# Reshaping a minibinder against a Cytophagia thioesterase

The target is a thioesterase superfamily protein from Cytophagia.

Target sequence: MFKRDPQRSYPTETESRVIIRFQDCDPLQHLNNAKYFDYYFNAREDQVAKLYDFNPGQLFQELKTSWVVYQHQIAYVRPARVSEWVRILSRLIYVNEDTTVTEYIMTDDGKTHLKNVLWVTSKYVSVATGKRIPHDAPVKELLETILVPNLDFLSMNFNERIHEIKQQVVKAYAV

Starting binder: SREEDDRIMLEQNRKIAEHLAKQKRMLPETRAAFLDVVAQFRRDQRDSVYRPEALAVADRMEAFLRAIQ

The predicted pose of the binder on its target:
Amino acid sequence: MFKRDPQRSYPTETESRVIIRFQDCDPLQHLNNAKYFDYYFNAREDQVAKLYDFNPGQLFQELKTSWVVYQHQIAYVRPARVSEWVRILSRLIYVNEDTTVTEYIMTDDGKTHLKNVLWVTSKYVSVATGKRIPHDAPVKELLETILVPNLDFLSMNFNERIHEIKQQVVKAYAV
Amino acid sequence: SREEDDRIMLEQNRKIAEHLAKQKRMLPETRAAFLDVVAQFRRDQRDSVYRPEALAVADRMEAFLRAIQ
Repeated sequence: MFKRDPQRSYPTETESRVIIRFQDCDPLQHLNNAKYFDYYFNAREDQVAKLYDFNPGQLFQELKTSWVVYQHQIAYVRPARVSEWVRILSRLIYVNEDTTVTEYIMTDDGKTHLKNVLWVTSKYVSVATGKRIPHDAPVKELLETILVPNLDFLSMNFNERIHEIKQQVVKAYAV
Repeated sequence: SREEDDRIMLEQNRKIAEHLAKQKRMLPETRAAFLDVVAQFRRDQRDSVYRPEALAVADRMEAFLRAIQ
């Protein structure tokens, strides 16, 4: 299970570069709307394993717990095209006793245009009972370590966040 | 690496060419989408070490698109 090293700085944002596969596209050669979830979840799972030496199997094997998706919100701002290289960014934006919200962002390769935003709300559950439970201490340590700083999730809505992300993308990577 | 990325994209477009080779009919909107794919592929491979192979694949894709009803 995750154990924080006090001498180490941990990034709170992940980034992956992936190609949009032909098999995942619709007849107009855009990434199928449902396939965004696979791209996002695979990208974050790989990065979290790499950055924090953490994977969901540790929860099941060591604690008999899991995060279960409760709901999500997704916005399709600009399509991802077949054979396009895209950037996937992700970050933990909210944590409470039994809940997490993870934000995923897809952009073009140059990070000049926003393509997609996804919020996933997950609940921490006991595998044995299927009931929500508070995060176990080592899980809470991980979440506190990787939670993005200085973002007040409770005071914002999804549409406002999309607007903010568009401004951040243009500002940070403007030509 | 850029060279590996370019090779992956080339392989992807070879699969698209194989798919196009099997098509008998195509909606105009779908044909237009594939023509845009070919144009973007040519641009993406402009400076690639695989440029000769990429141009050959792009030419084949266009030929298939021209032949499909």

All structures and binding changes here are computed predictions, not measurements.

## The surface around target F22

The starting binder is the first reference, and each mutant is built from the reference until a better one replaces it. The first edits are I16→V, H19→D and E29→M. Binder I16 and H19 rest on target F22, I16 also meets target V82, and E29 grazes target L28. Which binds more tightly, mutant or reference?

Result: The reference, by a wide predicted margin. The mutant cannot be placed reliably, perhaps because a shorter side chain and a charged one cover F22 poorly.

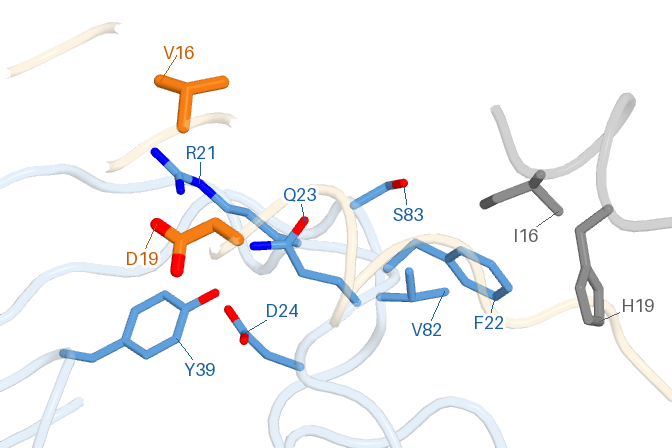
I16→V and H19→D overlaid on the reference pose near target F22 and V82, with old side chains gray, new ones orange and target residues blue. Here and below, any dashes link polar atoms that lie close in one sampled model; a bond that most other predictions lack is treated as absent in the text.

Binder D5 forms a salt bridge with target R17 and touches W85, N13 hydrogen-bonds to target S83, and H19 meets target F22. Does the binder attach better after D5→N, N13→D and H19→Q?

Result: No, predicted attachment is far weaker, with no dependable pose. Losing the charge that pairs with R17 may contribute.

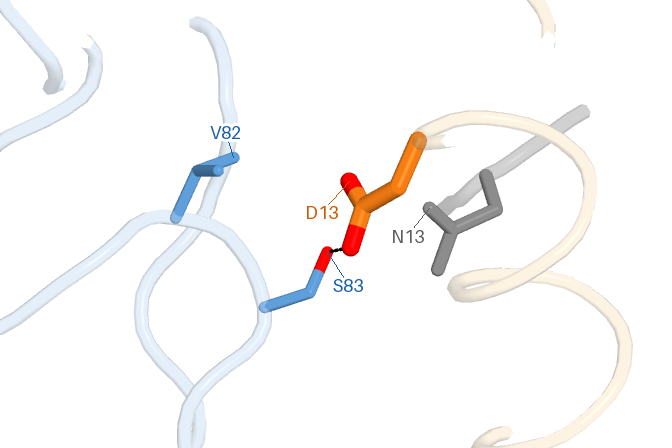
N13→D beside target V82 and S83.

Binder I16, H19 and F34 surround target F22, with F34 also against target Q29. Are I16→L, H19→M and F34→D tolerated?

Result: No, predicted affinity drops sharply and the pose is uncertain. Aspartate plausibly suits this oily cluster poorly, though its effect is not isolated.

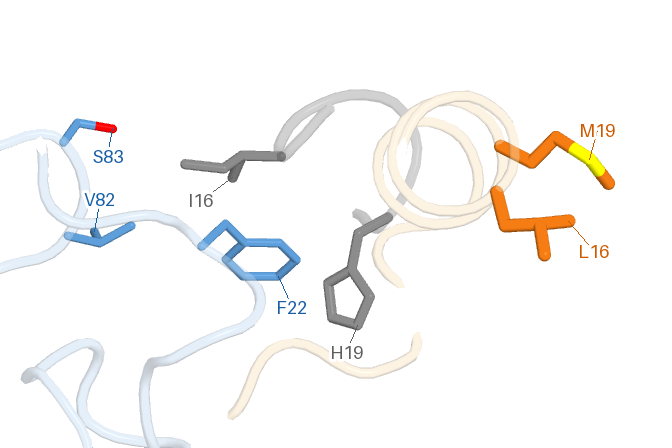
I16→L and H19→M overlaid on the reference pose near target F22 and V82.

Binder D5 pairs with target R17, I8 lies on target I19 and W85, and Q12 hydrogen-bonds to the backbone of target I20. Which holds more tightly, the reference or a mutant with D5→H, I8→M and Q12→R?

Result: The reference is strongly favored in the prediction. No clear pose emerges; arginine may be too long for glutamine's place.

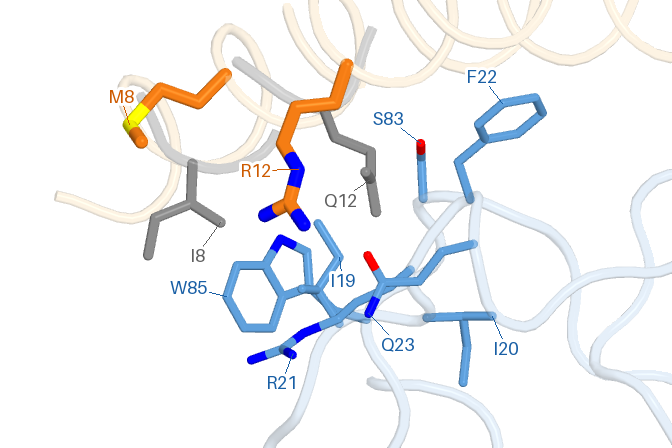
Q12→R and I8→M overlaid on the reference pose near target I19, I20 and W85.

Do D5→Q, Q12→D and I16→F improve attachment, replacing residues that touch target R17, I20 and F22, respectively?

Result: No, modelled binding is much poorer, without a trustworthy pose. Glutamine cannot keep the salt bridge, and aspartate may be too short at position 12.

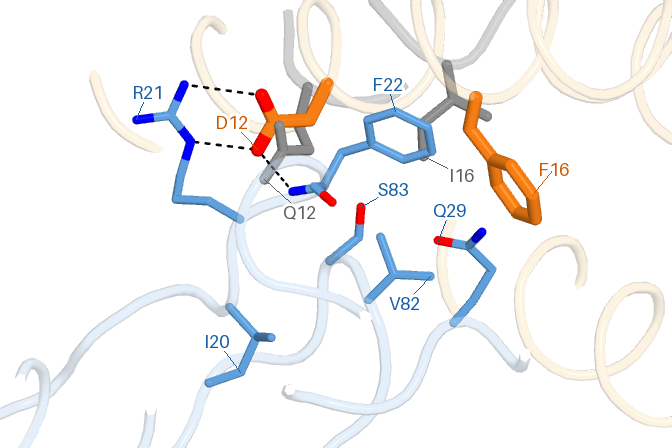
Q12→D and I16→F near target I20, F22 and V82.

Can the three binder residues cupping target F22 take I16→K, H19→R and F34→Y without losing affinity?

Result: No, the predicted loss is large and the placement unreliable. Burying two positive charges against a hydrophobic ring is probably costly.

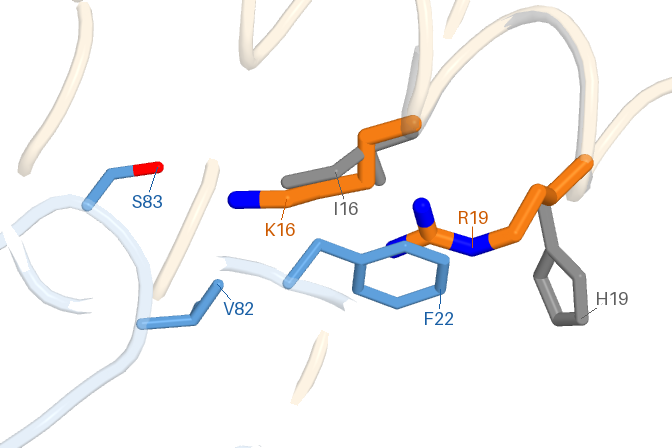
I16→K and H19→R overlaid on the reference pose near target F22 and V82.

## The flanks at target W85 and L28

Binder M9 only brushes target I19, S83 and W85, while E29 and D36 graze target L28 and R81, respectively. Which binds better, the reference or the M9→S, E29→W, D36→S mutant?

Result: The reference is predicted to bind better. S9 meets target W85 and W29 meets L28, while S36 has no stable partner. Binder I8, I16 and A33 lose target I19, V82 and L28, respectively, which may outweigh the gains.

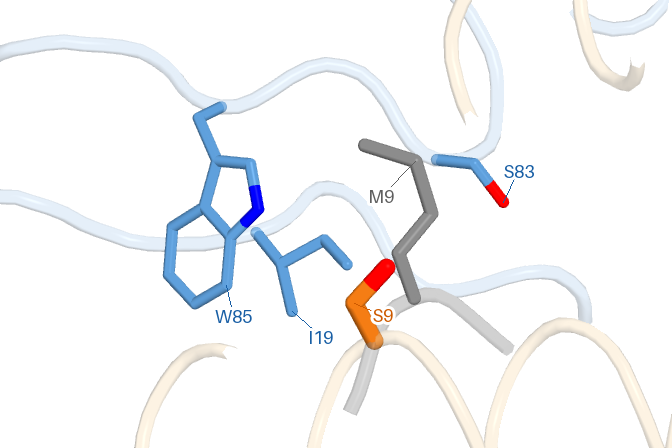
M9→S near target I19, S83 and W85.

Binder D5 holds target R17, M9 skims target W85, and T30 skims target P27. Is attachment stronger after D5→M, M9→T and T30→F?

Result: No, it is predicted to be far weaker. The pose is unresolved, but removing the salt bridge is one plausible cause.

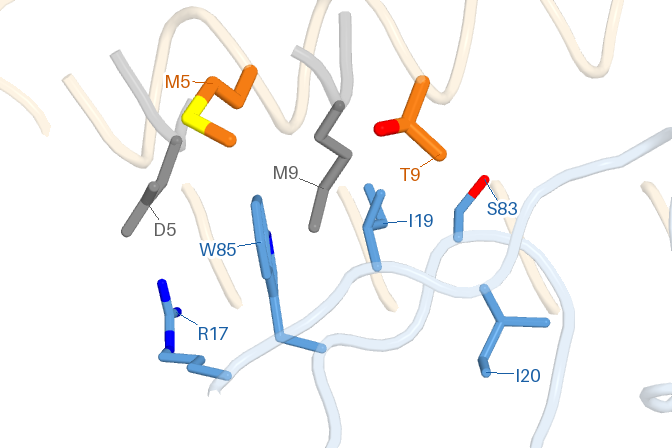
D5→M and M9→T overlaid on the reference pose near target R17 and W85.

Binder I8 sits against target I19 and W85, whereas E29 and D36 scarcely reach the target. Are I8→W, E29→L and D36→Q tolerated?

Result: No, computed affinity falls steeply and no convincing pose remains. Tryptophan may be too bulky beside W85.

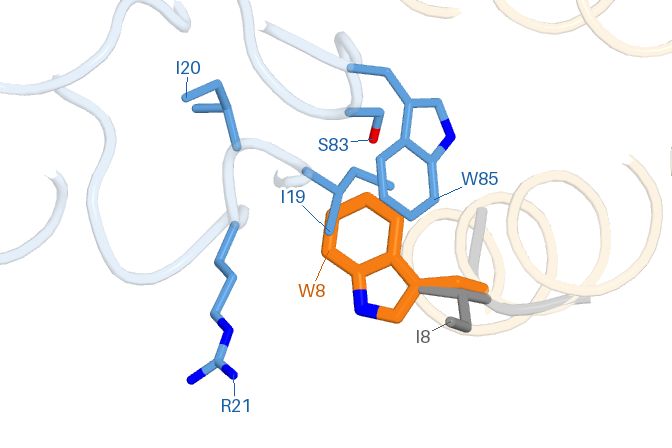
I8→W overlaid on the reference pose near target I19 and W85.

## Where both helices meet target F22, Q29 and V82

Binder H19 and F34 touch target F22, and V37 touches target Q29 and V82. Which is tighter, the reference or the H19→W, F34→L, V37→Y mutant?

Result: The reference, by far, in the prediction. W19 keeps target F22 and Y37 hydrogen-bonds to S83, but L34 loses F22 and binder I16 loses V82. Added hydrogen bonding apparently cannot replace that packing.

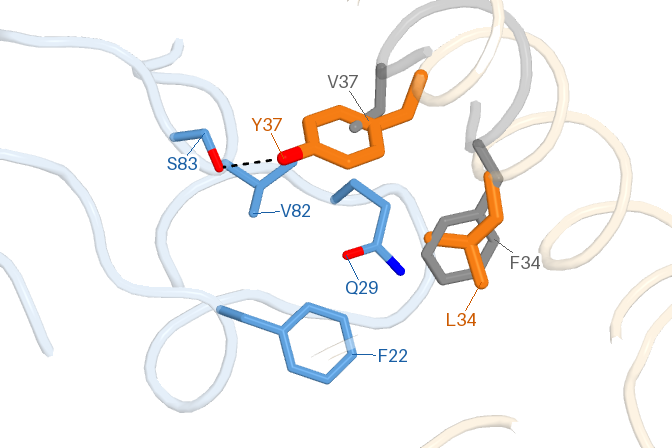
V37→Y and F34→L near target F22, Q29, V82 and S83.

Binder D5 contacts target R17, I16 contacts target F22 and V82, and A33 contacts target L28. Do D5→Y, I16→V and A33→F strengthen attachment?

Result: No, expected binding is much weaker, with no settled pose. Lost charge pairing, looser packing or crowding could each contribute.

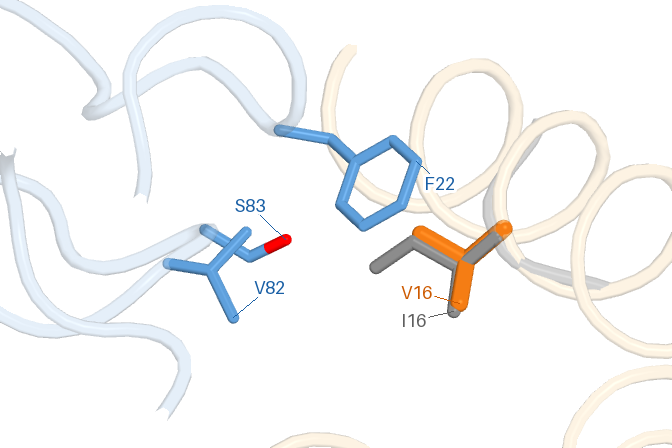
I16→V overlaid on the reference pose near target F22 and V82.

Binder I8 lies on target I19 and W85, F34 on target F22 and Q29, and D36 just reaches target R81. Does affinity survive I8→L, F34→H and D36→S?

Result: No, predicted affinity declines. L8 keeps only W85, while H34 and S36 hydrogen-bond to target Q29 and R81, respectively. Again position 34 loses F22 and binder I16 loses V82, suggesting those contacts matter more.

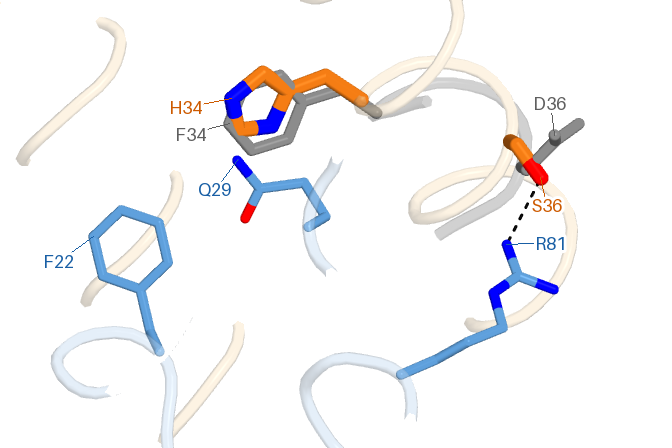
F34→H and D36→S near target F22, Q29 and R81.

Binder Q12 bonds to the target backbone, and I16 and V37 share target V82. Which binds more tightly, the reference or the Q12→M, I16→H, V37→F mutant?

Result: The reference has a large predicted advantage. The mutant's position is unclear; methionine forfeits the hydrogen bond, and two rings may crowd V82.

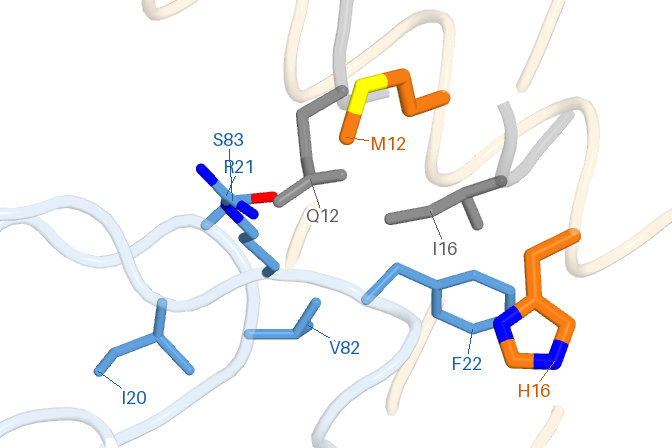
Q12→M and I16→H overlaid on the reference pose near target I20, F22 and V82.

Binder Q12 and I16 both touch target F22, and T30 grazes target P27. Does the binder hold better with Q12→I, I16→Y and T30→W?

Result: No, it is modelled to hold far less well and lacks a reliable pose. Lost polarity at 12 or extra bulk at 16 may be responsible.

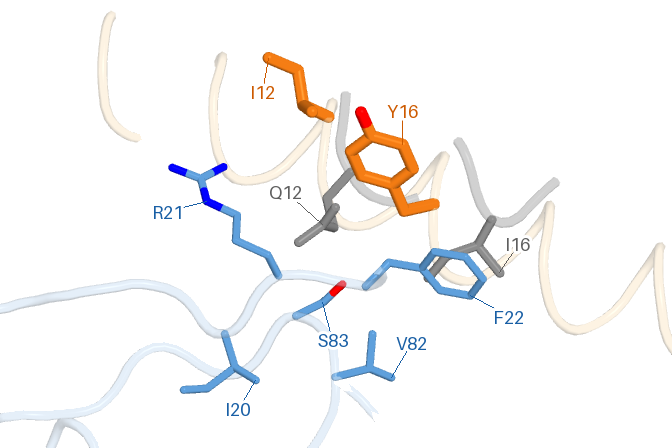
Q12→I and I16→Y near target I20, F22 and V82.

Binder H19 and F34 flank target F22, while E29 brushes target L28. Are H19→W, E29→I and F34→L tolerated?

Result: No, much predicted affinity is lost. W19 touches F22 and I29 reaches L28, but L34 retains only target Q29 and binder I16 slips off V82. A loosened hydrophobic center is the likely cost.

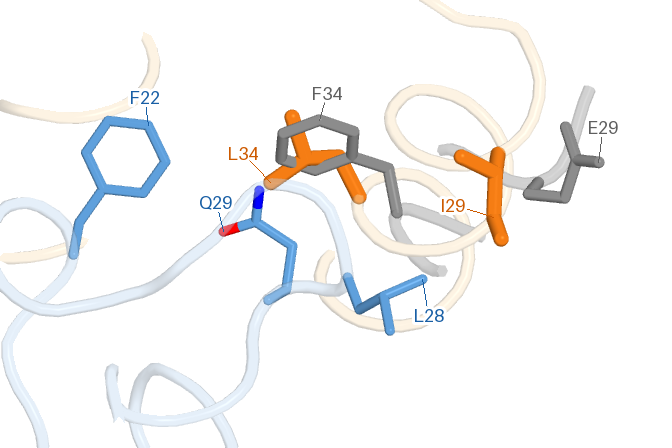
F34→L and E29→I near target F22, L28 and Q29.

## The first helix along the target's strands

Binder I8 rests on target I19 and W85, M9 skims both, and R43 has no lasting target contact. Which binds more tightly, the reference or the I8→A, M9→I, R43→E mutant?

Result: The mutant is predicted to, and becomes the reference with all three edits. A8 and I9 both contact target W85, and binder D5 gains a backbone hydrogen bond to it, though D5 also nears the like-charged target D109. E43 has no steady partner. A small residue beside a branched one may seat the helix better.

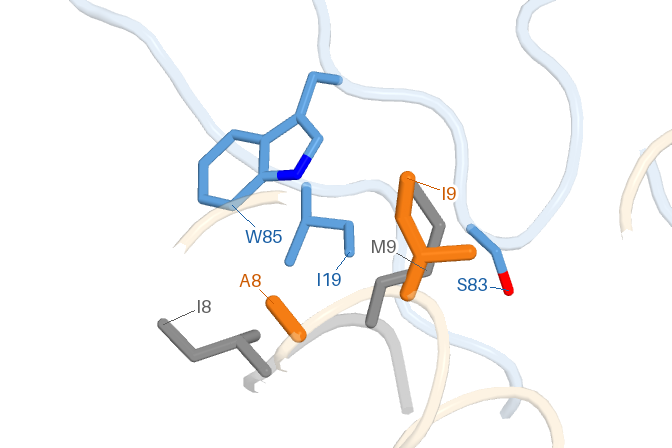
I8→A and M9→I near target I19, S83 and W85.

In this reference, I9 touches target W85, I16 touches target F22 and V82, and Q40 hydrogen-bonds to target R81. Do I9→W, I16→L and Q40→E improve attachment?

Result: No, predicted binding is far poorer and the pose doubtful. Tryptophan may crowd W85, or leucine may not match isoleucine's fit.

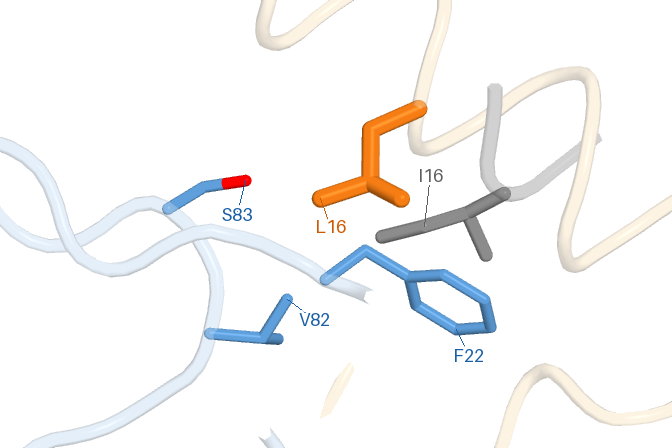
I16→L near target F22, V82 and S83.

Binder Q12 now lies against target I19 and S83, H19 meets target F22, and E29 grazes target L28. Are Q12→E, H19→F and E29→I tolerated?

Result: Yes, and predicted affinity even improves, so all three are kept. E12 contacts target R21 and S83 and hydrogen-bonds to the F22 backbone. F19 rests on F22 and I29 on L28, although binder Q40 loses its hydrogen bond to R81. Better hydrophobic cover and the backbone bond probably help, but no edit is isolated, and E29→I also appears in a much weaker mutant.

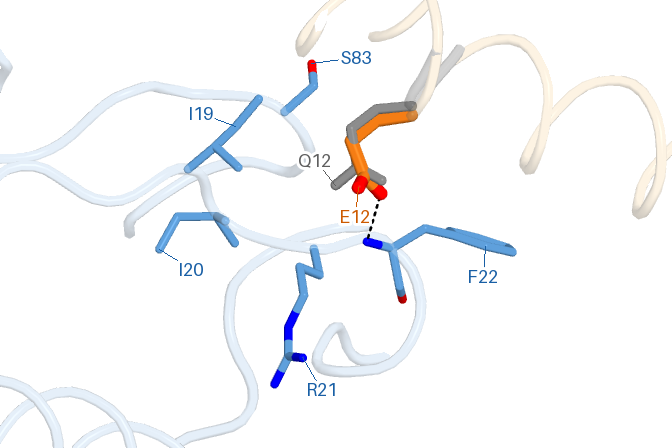
Q12→E near target I19, I20, R21, F22 and S83.

## The whole interface

The best design carries I8→A, M9→I, Q12→E, H19→F, E29→I and R43→E. It has a confidently modelled interface and is predicted to bind far better than the start.

Final binder: SREEDDRAILEENRKIAEFLAKQKRMLPITRAAFLDVVAQFREDQRDSVYRPEALAVADRMEAFLRAIQ

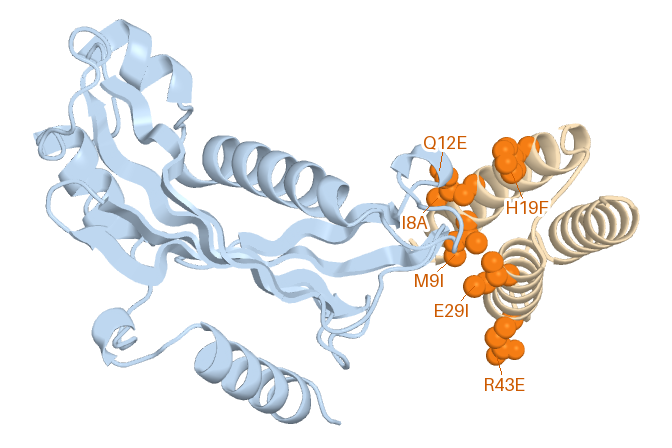
The final complex, with the target pale blue, the binder pale orange and side chains that differ from the start as orange spheres.

The predictions favor a closely fitted hydrophobic center: binder I16, F19 and F34 around target F22, with V37 against target V82 and Q29. On the flanks, they favor small and branched nonpolar pairs, binder A8 and I9 on target W85, and A33 and I29 on target L28. Acidic binder residues supply the polar links: D5 to target R17, E12 to the F22 backbone, and D44 to target R81.

Because edits always come in groups, single-position lessons remain inferences. Still, every mutant that replaces binder D5, I16, F34 or V37 is predicted to bind less well. The predictions argue against charges at 16, 19 or 34, large rings at 8, 16, 33 or 37, and trading packing on target F22 and V82 for extra hydrogen bonds.